Biochemist: This site on a bacterial Activator of Hsp90 ATPase homologue 1/2-like C-terminal domain-containing protein mixes nonpolar side chains with many charged ones. How can a nanobody cover the greasy surface without leaving charges stripped of water and short of partners?

The target is: MPRVDHAMLWIDAPAPRVFNAWTDPRALIEWLPPEGMRGRVARFDPQPGGSFRLTLTRTDGPAADAKSTDDSDVVEGRFVVVEPHARISVEVDFDSERPEFQGTMTMEWTFTTDKMGTTVRIAAWNVPPGIDPRDHEAGLASSLTNLSRYLAKEAA

The starting nanobody is: QVQLQESGGGLEQAGDSLRLSCAASGLTFSSYTDGWFRQAPGKEREFVAYISVGGPSTYYTNSVKGRFTISRDNAKNTVYLQMNSLKPEDTAVYYCARKRVWAFFFPKDDNGYWGQGTQVTVSS

Folding the sequences together gives this model.
Amino acid sequence: MPRVDHAMLWIDAPAPRVFNAWTDPRALIEWLPPEGMRGRVARFDPQPGGSFRLTLTRTDGPAADAKSTDDSDVVEGRFVVVEPHARISVEVDFDSERPEFQGTMTMEWTFTTDKMGTTVRIAAWNVPPGIDPRDHEAGLASSLTNLSRYLAKEAA
Amino acid sequence: QVQLQESGGGLEQAGDSLRLSCAASGLTFSSYTDGWFRQAPGKEREFVAYISVGGPSTYYTNSVKGRFTISRDNAKNTVYLQMNSLKPEDTAVYYCARKRVWAFFFPKDDNGYWGQGTQVTVSS
Repeated sequence: MPRVDHAMLWIDAPAPRVFNAWTDPRALIEWLPPEGMRGRVARFDPQPGGSFRLTLTRTDGPAADAKSTDDSDVVEGRFVVVEPHARISVEVDFDSERPEFQGTMTMEWTFTTDKMGTTVRIAAWNVPPGIDPRDHEAGLASSLTNLSRYLAKEAA
Repeated sequence: QVQLQESGGGLEQAGDSLRLSCAASGLTFSSYTDGWFRQAPGKEREFVAYISVGGPSTYYTNSVKGRFTISRDNAKNTVYLQMNSLKPEDTAVYYCARKRVWAFFFPKDDNGYWGQGTQVTVSS
């Protein structure tokens, strides 16, 4: 069976608001970085063929050396599908000297209206084999929780 | 900042039991997974046990299955490793680790936090 990493969460917000939190870089940088990191948008063109590049910096530990190489604290890739309020598909490039962490992962986010909220589903494939699937699925779920929390604060 | 402190190591006889504790301080939200690793003299650090974000999924290396149990007490922000039926080959420094998890996982670096280690020695 080909590997697919996945997560889903129902979010108490309408699909346009949930979708726009993904495609607005000012919103994205508030919820997408994991806790303990701060993000910065270097490039963000949310249309098919458009590229993205995010730079992340740790904020929660000894910065013995905040040495940043382009391939260690950078998330980079391109949009493949951007269907308004419904679907975002991206390719994420992993530039590593270690073969188990090389390749291009595909990640698809779908937004389905479900009563007064939105069920968000993520599926990821072509995941570099060095990435543990349980850790990655936990990471996908964590990112969905951050999105839900961000949208709840925005509604208040 | 996140810090991890192991305790409970010591000298045991084969067949004995020992419980290791790993107290975490700082933020312990659902962004992390927990695990135990060990390093015997002259060997590379090896994976021992894993517990998923929020529990309930656990996973163990083959040599400890059925003997070791990982658990978490969220109220105390503490991860445990119950080690039963100890063998001399379990002798190692045991480290707890808390790893950052994220949708865009960073494959190049280990973005985890590690404790300082606690020695477990099992005599035959």

Structural biologist: Every structure and binding outcome here is a computational prediction, not a measurement. Numbering runs sequentially along each chain, with no antibody scheme. In the starting model, the binder's CDR3 loop sets Trp102 and Phe104 against target Leu32 and Val75, while its Arg100 and Lys108 form salt bridges with target Asp60 and Asp71.

Biochemist: What does the first step, Ser57Asn in the binder's CDR2, do?

Structural biologist: The modelled interface is about as good as before. Serine only grazes target Arg134, and asparagine finds no lasting partner, so there seems little to gain or lose. The starting sequence remains the working design.

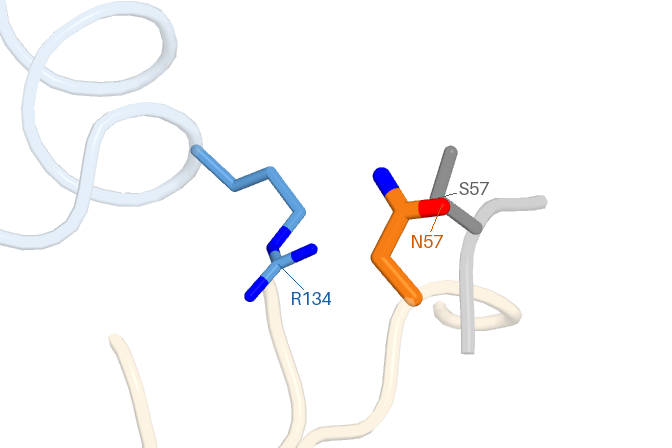
Ser57Asn near target Arg134, with the old side chain in gray, the new one in orange and target residues in blue. Only one of the repeated predictions is pictured each time, with dashes for its possible hydrogen bonds; a bond that most other predictions lack is treated as absent in the text.

Biochemist: What about Ala103Asp in CDR3?

Structural biologist: It is predicted to impair binding and is dropped. Alanine rests against target Leu140 while its backbone hydrogen-bonds to His136, Gly139 and Ser143. The variant cannot be placed reliably, but a carboxylate so close to that helix would probably shed water without compensation.

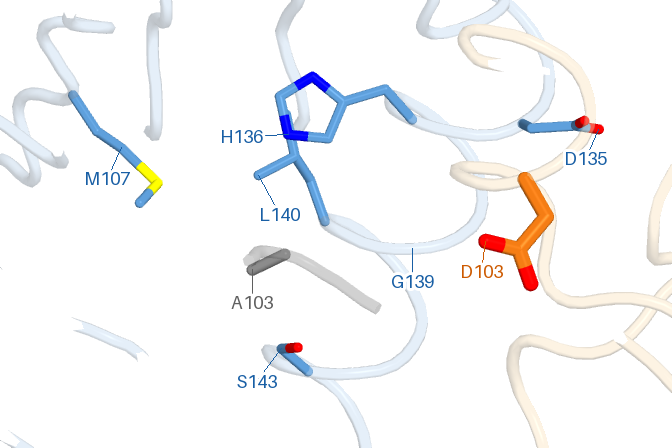
Ala103Asp laid onto the earlier pose, with target His136, Gly139, Leu140 and Ser143.

Biochemist: And Asn111Ser, further along CDR3?

Structural biologist: That is predicted to be harmless, without benefit, so asparagine stays. It scarcely reaches target Arg58, which may be why shortening it matters little, though the variant's pose is uncertain.

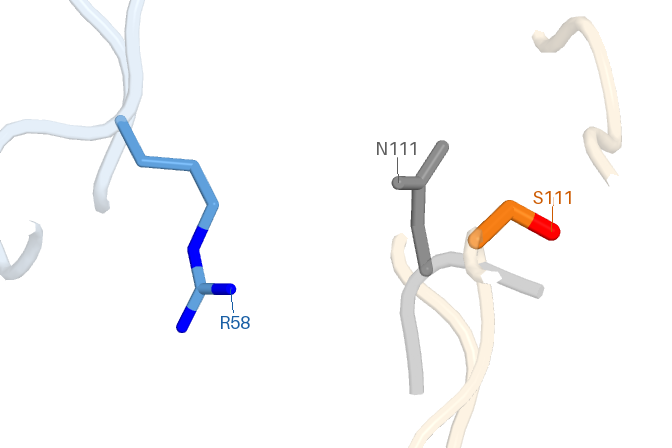
Asn111Ser beside target Arg58.

Biochemist: How does Pro107Ile in the same loop fare?

Structural biologist: Predicted binding hardly changes, and proline is retained. Both residues lie against target Phe94 and Phe101, with isoleucine exchanging Ile131 for Ser96. Elsewhere, binder Phe29 leaves target Glu35. Either nonpolar side chain apparently suits these aromatic rings.

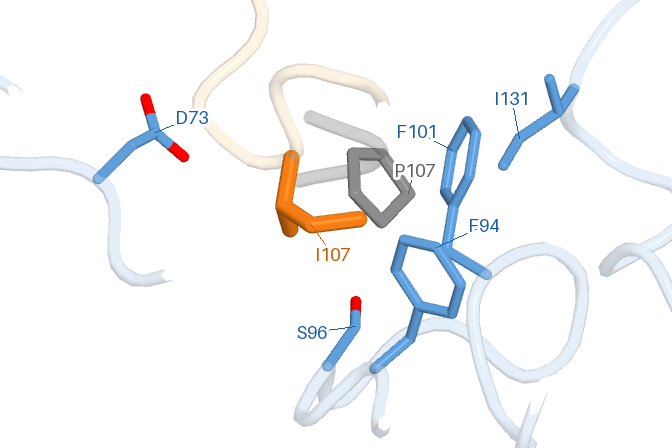
Pro107Ile with target Phe94, Ser96, Phe101 and Ile131.

Biochemist: What happens with Phe104Leu, also in CDR3?

Structural biologist: The modelled interface deteriorates, so phenylalanine stays. Its ring nestles among target Leu32, Val75, Val92 and Met107. Leucine is also hydrophobic but smaller, and may fill that space less well, although there is no dependable pose to confirm it.

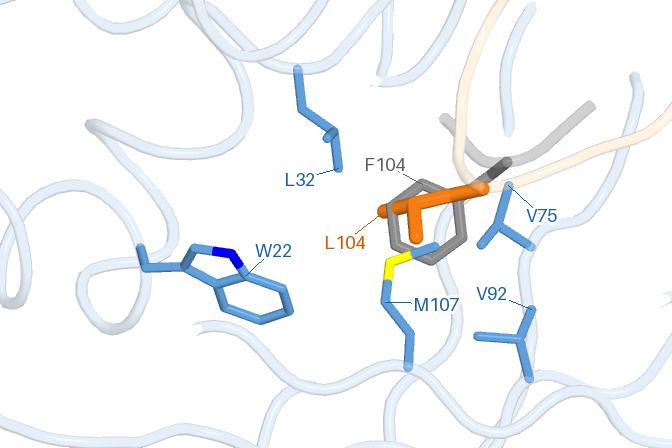
Phe104Leu among target Trp22, Leu32, Val75, Val92 and Met107.

Biochemist: And Phe29Glu in CDR1?

Structural biologist: It is predicted to be neutral and is not kept. Glutamate touches target Glu35 as phenylalanine does, now bringing like charges together. Meanwhile binder Phe105 gains contact with target Asp135, and binder Phe106 with target Phe101. Those gains might offset the repulsion, or water might screen it.

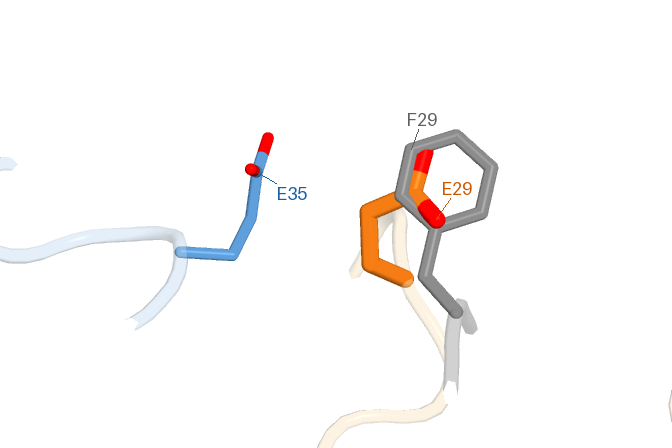
Phe29Glu beside target Glu35.

Biochemist: What does Asn111Gln do in CDR3?

Structural biologist: The modelled interface holds level. The longer amide lies against target Asp73 instead of brushing Arg58, but that contact brings no evident advantage, and the working design is unchanged.

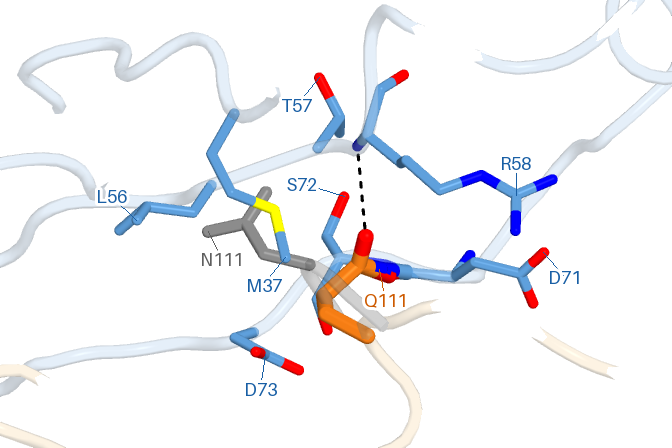
Asn111Gln with target Arg58 and Asp73, the old binder laid onto the new pose.

Biochemist: What about Val53Ala in CDR2?

Structural biologist: This mutation is predicted to be harmless, though no better, so it is set aside. Valine contacts target Ala138, and alanine's placement is unresolved. Tolerance of the trimming suggests that valine's contact contributes little overall.

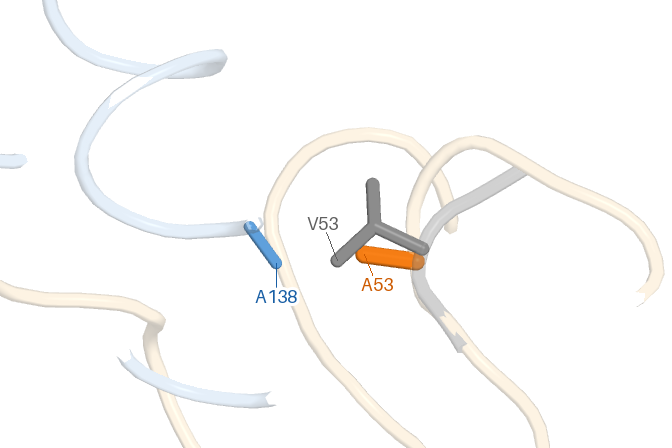
Val53Ala laid onto the earlier pose, beside target Ala138.

Biochemist: And Ala103Val in CDR3?

Structural biologist: Binding is predicted to stay much the same, and alanine remains. The model is too uncertain to show whether the backbone bonds to the target helix survive. Still, valine is tolerated where the similarly sized aspartate is not, which points to charge more than bulk as aspartate's problem.

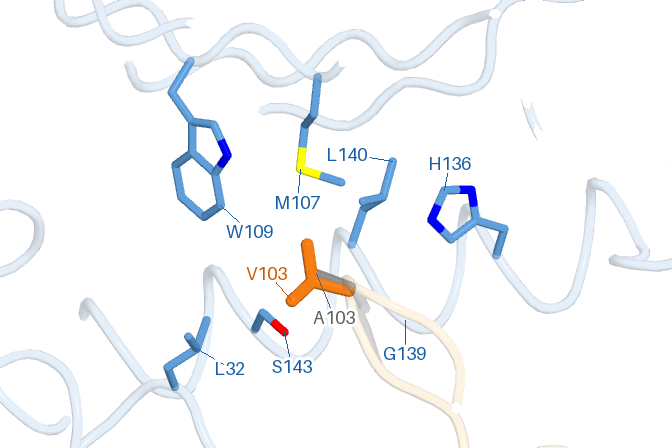
Ala103Val with target His136, Gly139, Leu140 and Ser143.

Biochemist: How does Tyr50Gly in CDR2 turn out?

Structural biologist: It makes no appreciable difference to predicted binding. In this pose tyrosine only skims target Arg134 and Asp135, and glycine makes no steady contact, so the ring seems to add little here. Tyrosine is retained.

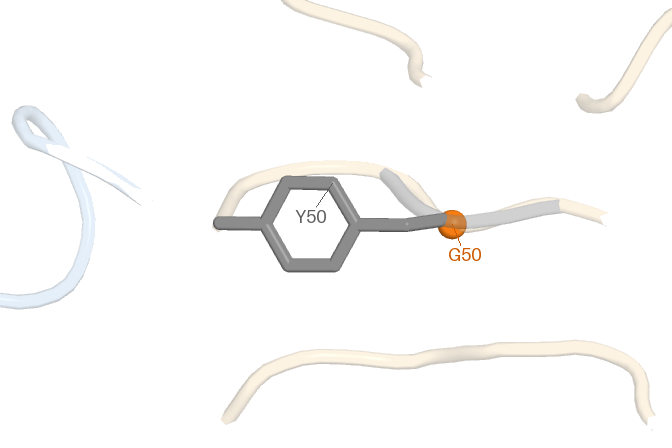
Tyr50Gly with the old binder laid onto the new pose and no target residue close enough to draw.

Biochemist: What about Val53Gly in that loop?

Structural biologist: The modelled interface improves, and this becomes the working design. Valine's contact with target Ala138 gives way to a hydrogen bond from the glycine backbone to target Asp135. The pose shifts, taking binder Phe29 off target Glu35 and separating binder Arg100 from the like charge of target Arg58. Since alanine brings no such benefit, glycine's backbone freedom or complete lack of a side chain may permit the new fit.

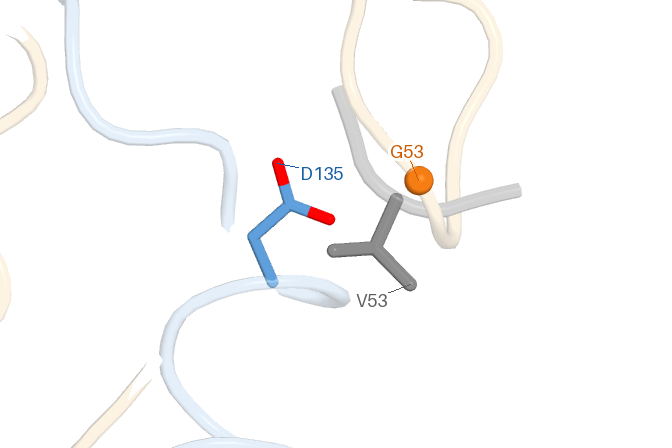
Val53Gly near target Asp135, the old binder laid onto the new pose.

Biochemist: And next door, Gly54Ser?

Structural biologist: It is predicted to improve binding greatly and is carried forward. Serine keeps glycine's backbone hydrogen bond to target Asp135, adds a side-chain bond to it and leans against target Arg134. A small hydroxyl donor suits a carboxylate and plausibly anchors the loop. Elsewhere, binder Tyr59 gains contact with target Glu100, while binder Phe106 loses target Phe94.

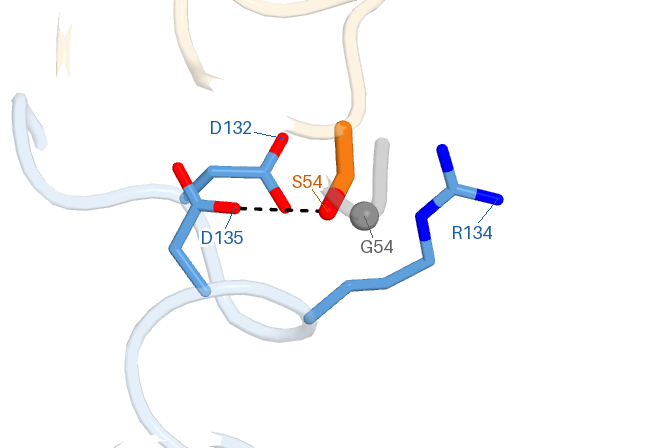
Gly54Ser with target Asp132, Arg134 and Asp135.

Biochemist: What does Tyr113Phe in CDR3 do?

Structural biologist: It is predicted to be harmless, with no gain, and is not adopted. The ring still lies against target Arg58 and Asp60, but the hydrogen bond to Asp60 disappears. That bond may be worth little more than bonding to water.

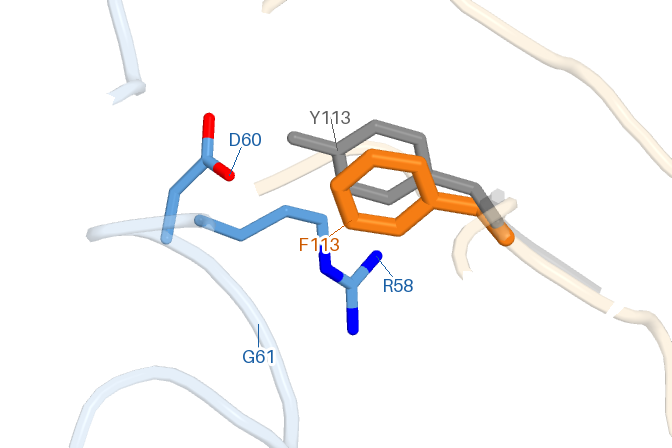
Tyr113Phe with target Arg58, Asp60 and Gly61.

Biochemist: And Ser52Asp in CDR2?

Structural biologist: The modelled interface deteriorates sharply, so serine stays. It sits against target Asp132, where a new carboxylate would probably be repelled. The pose shifts, leaving aspartate just within reach of target Ala138. Binder Gly53 loses its bond to target Asp135, and binder Phe47 and Tyr50 leave target Arg98 and Phe101, respectively. Binder Tyr50 and Tyr59 now meet target Arg134, and binder Lys99 forms a salt bridge with target Asp135, but these evidently fail to compensate.

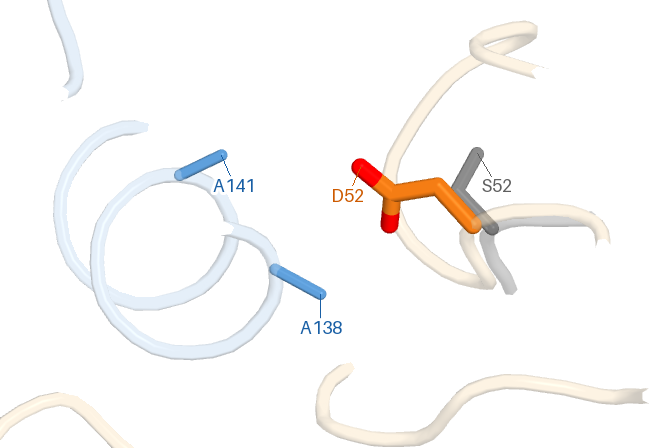
Ser52Asp with target Ala138 and Ala141, the old binder laid onto the new pose.

Biochemist: How about Asn111Arg in CDR3?

Structural biologist: That is predicted to be harmful and is discarded. In the working design, asparagine now hydrogen-bonds to target Asp73 and the backbone of Asp71. Arginine keeps the backbone bond, lies against both residues and forms a salt bridge with Asp73, so the contacts do not explain the loss. Confining a long, flexible side chain may be costly, but the neutral serine and glutamine results predate the pose shift and offer no direct comparison.

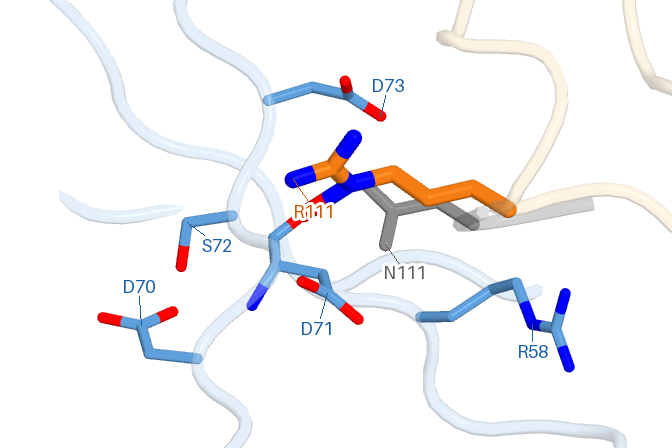
Asn111Arg with target Arg58, Asp71 and Asp73.

Biochemist: What happens with Ser57Thr in CDR2?

Structural biologist: This step is predicted to be helpful and joins the working design. Serine now touches and hydrogen-bonds to target Asp132, unlike in the pose where asparagine makes no difference, and threonine preserves both interactions. Elsewhere, binder Ala103 gains packing against target Gly139, and binder Phe106 against target Phe94 and Ile131. Threonine's branching may steady the fit, though its own contacts do not reveal the cause.

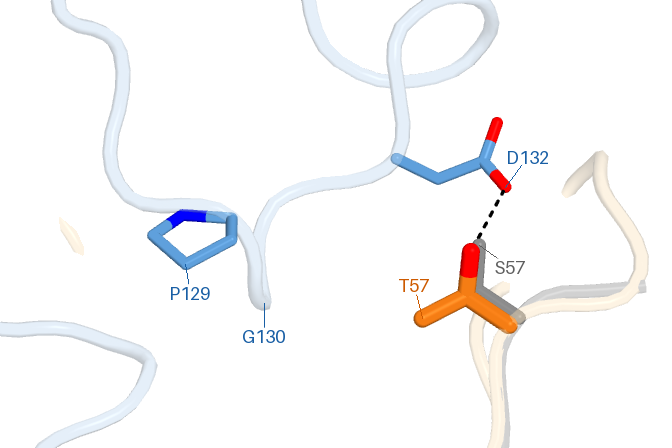
Ser57Thr with target Pro129, Gly130 and Asp132.

Biochemist: Which design comes out best overall?

Structural biologist: Val53Gly/Gly54Ser/Ser57Thr, which has a confidently modelled interface and is predicted to bind far better than the start.

Its sequence is: QVQLQESGGGLEQAGDSLRLSCAASGLTFSSYTDGWFRQAPGKEREFVAYISGSGPTTYYTNSVKGRFTISRDNAKNTVYLQMNSLKPEDTAVYYCARKRVWAFFFPKDDNGYWGQGTQVTVSS

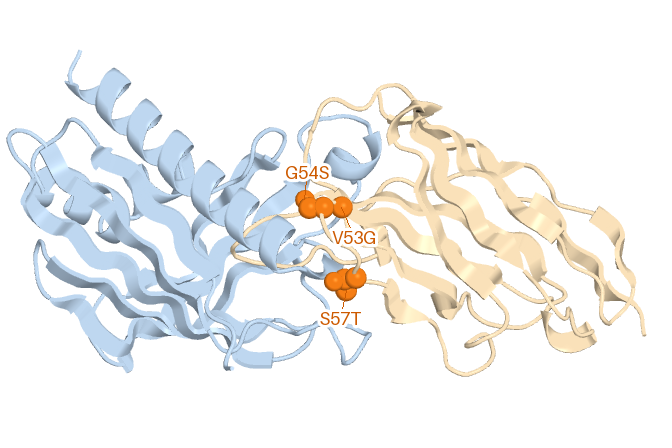
The whole final complex, with the target pale blue, the binder pale orange and the side chains that differ from the start as orange spheres.

Biochemist: So what does this target want from a binder?

Structural biologist: The predictions favor a hydrophobic CDR3 supported by small, uncharged CDR2 residues. Binder Trp102 covers target Leu32, Pro33, Pro34 and Leu56, while binder Phe104 reaches target Trp22, Val75, Met107 and Trp109. Binder Phe105 and Phe106 extend the nonpolar contact, although among these rings only Phe104 is tested, and it is preferred to leucine. Binder position 103 accepts nonpolar alanine or valine.

Facing target Asp132 and Asp135, the models favor serine at binder position 52, glycine at 53, and hydroxyl donors in Ser54 and Thr57. They argue against aspartate at binder positions 52 and 103, and against arginine at 111, even though it makes a salt bridge.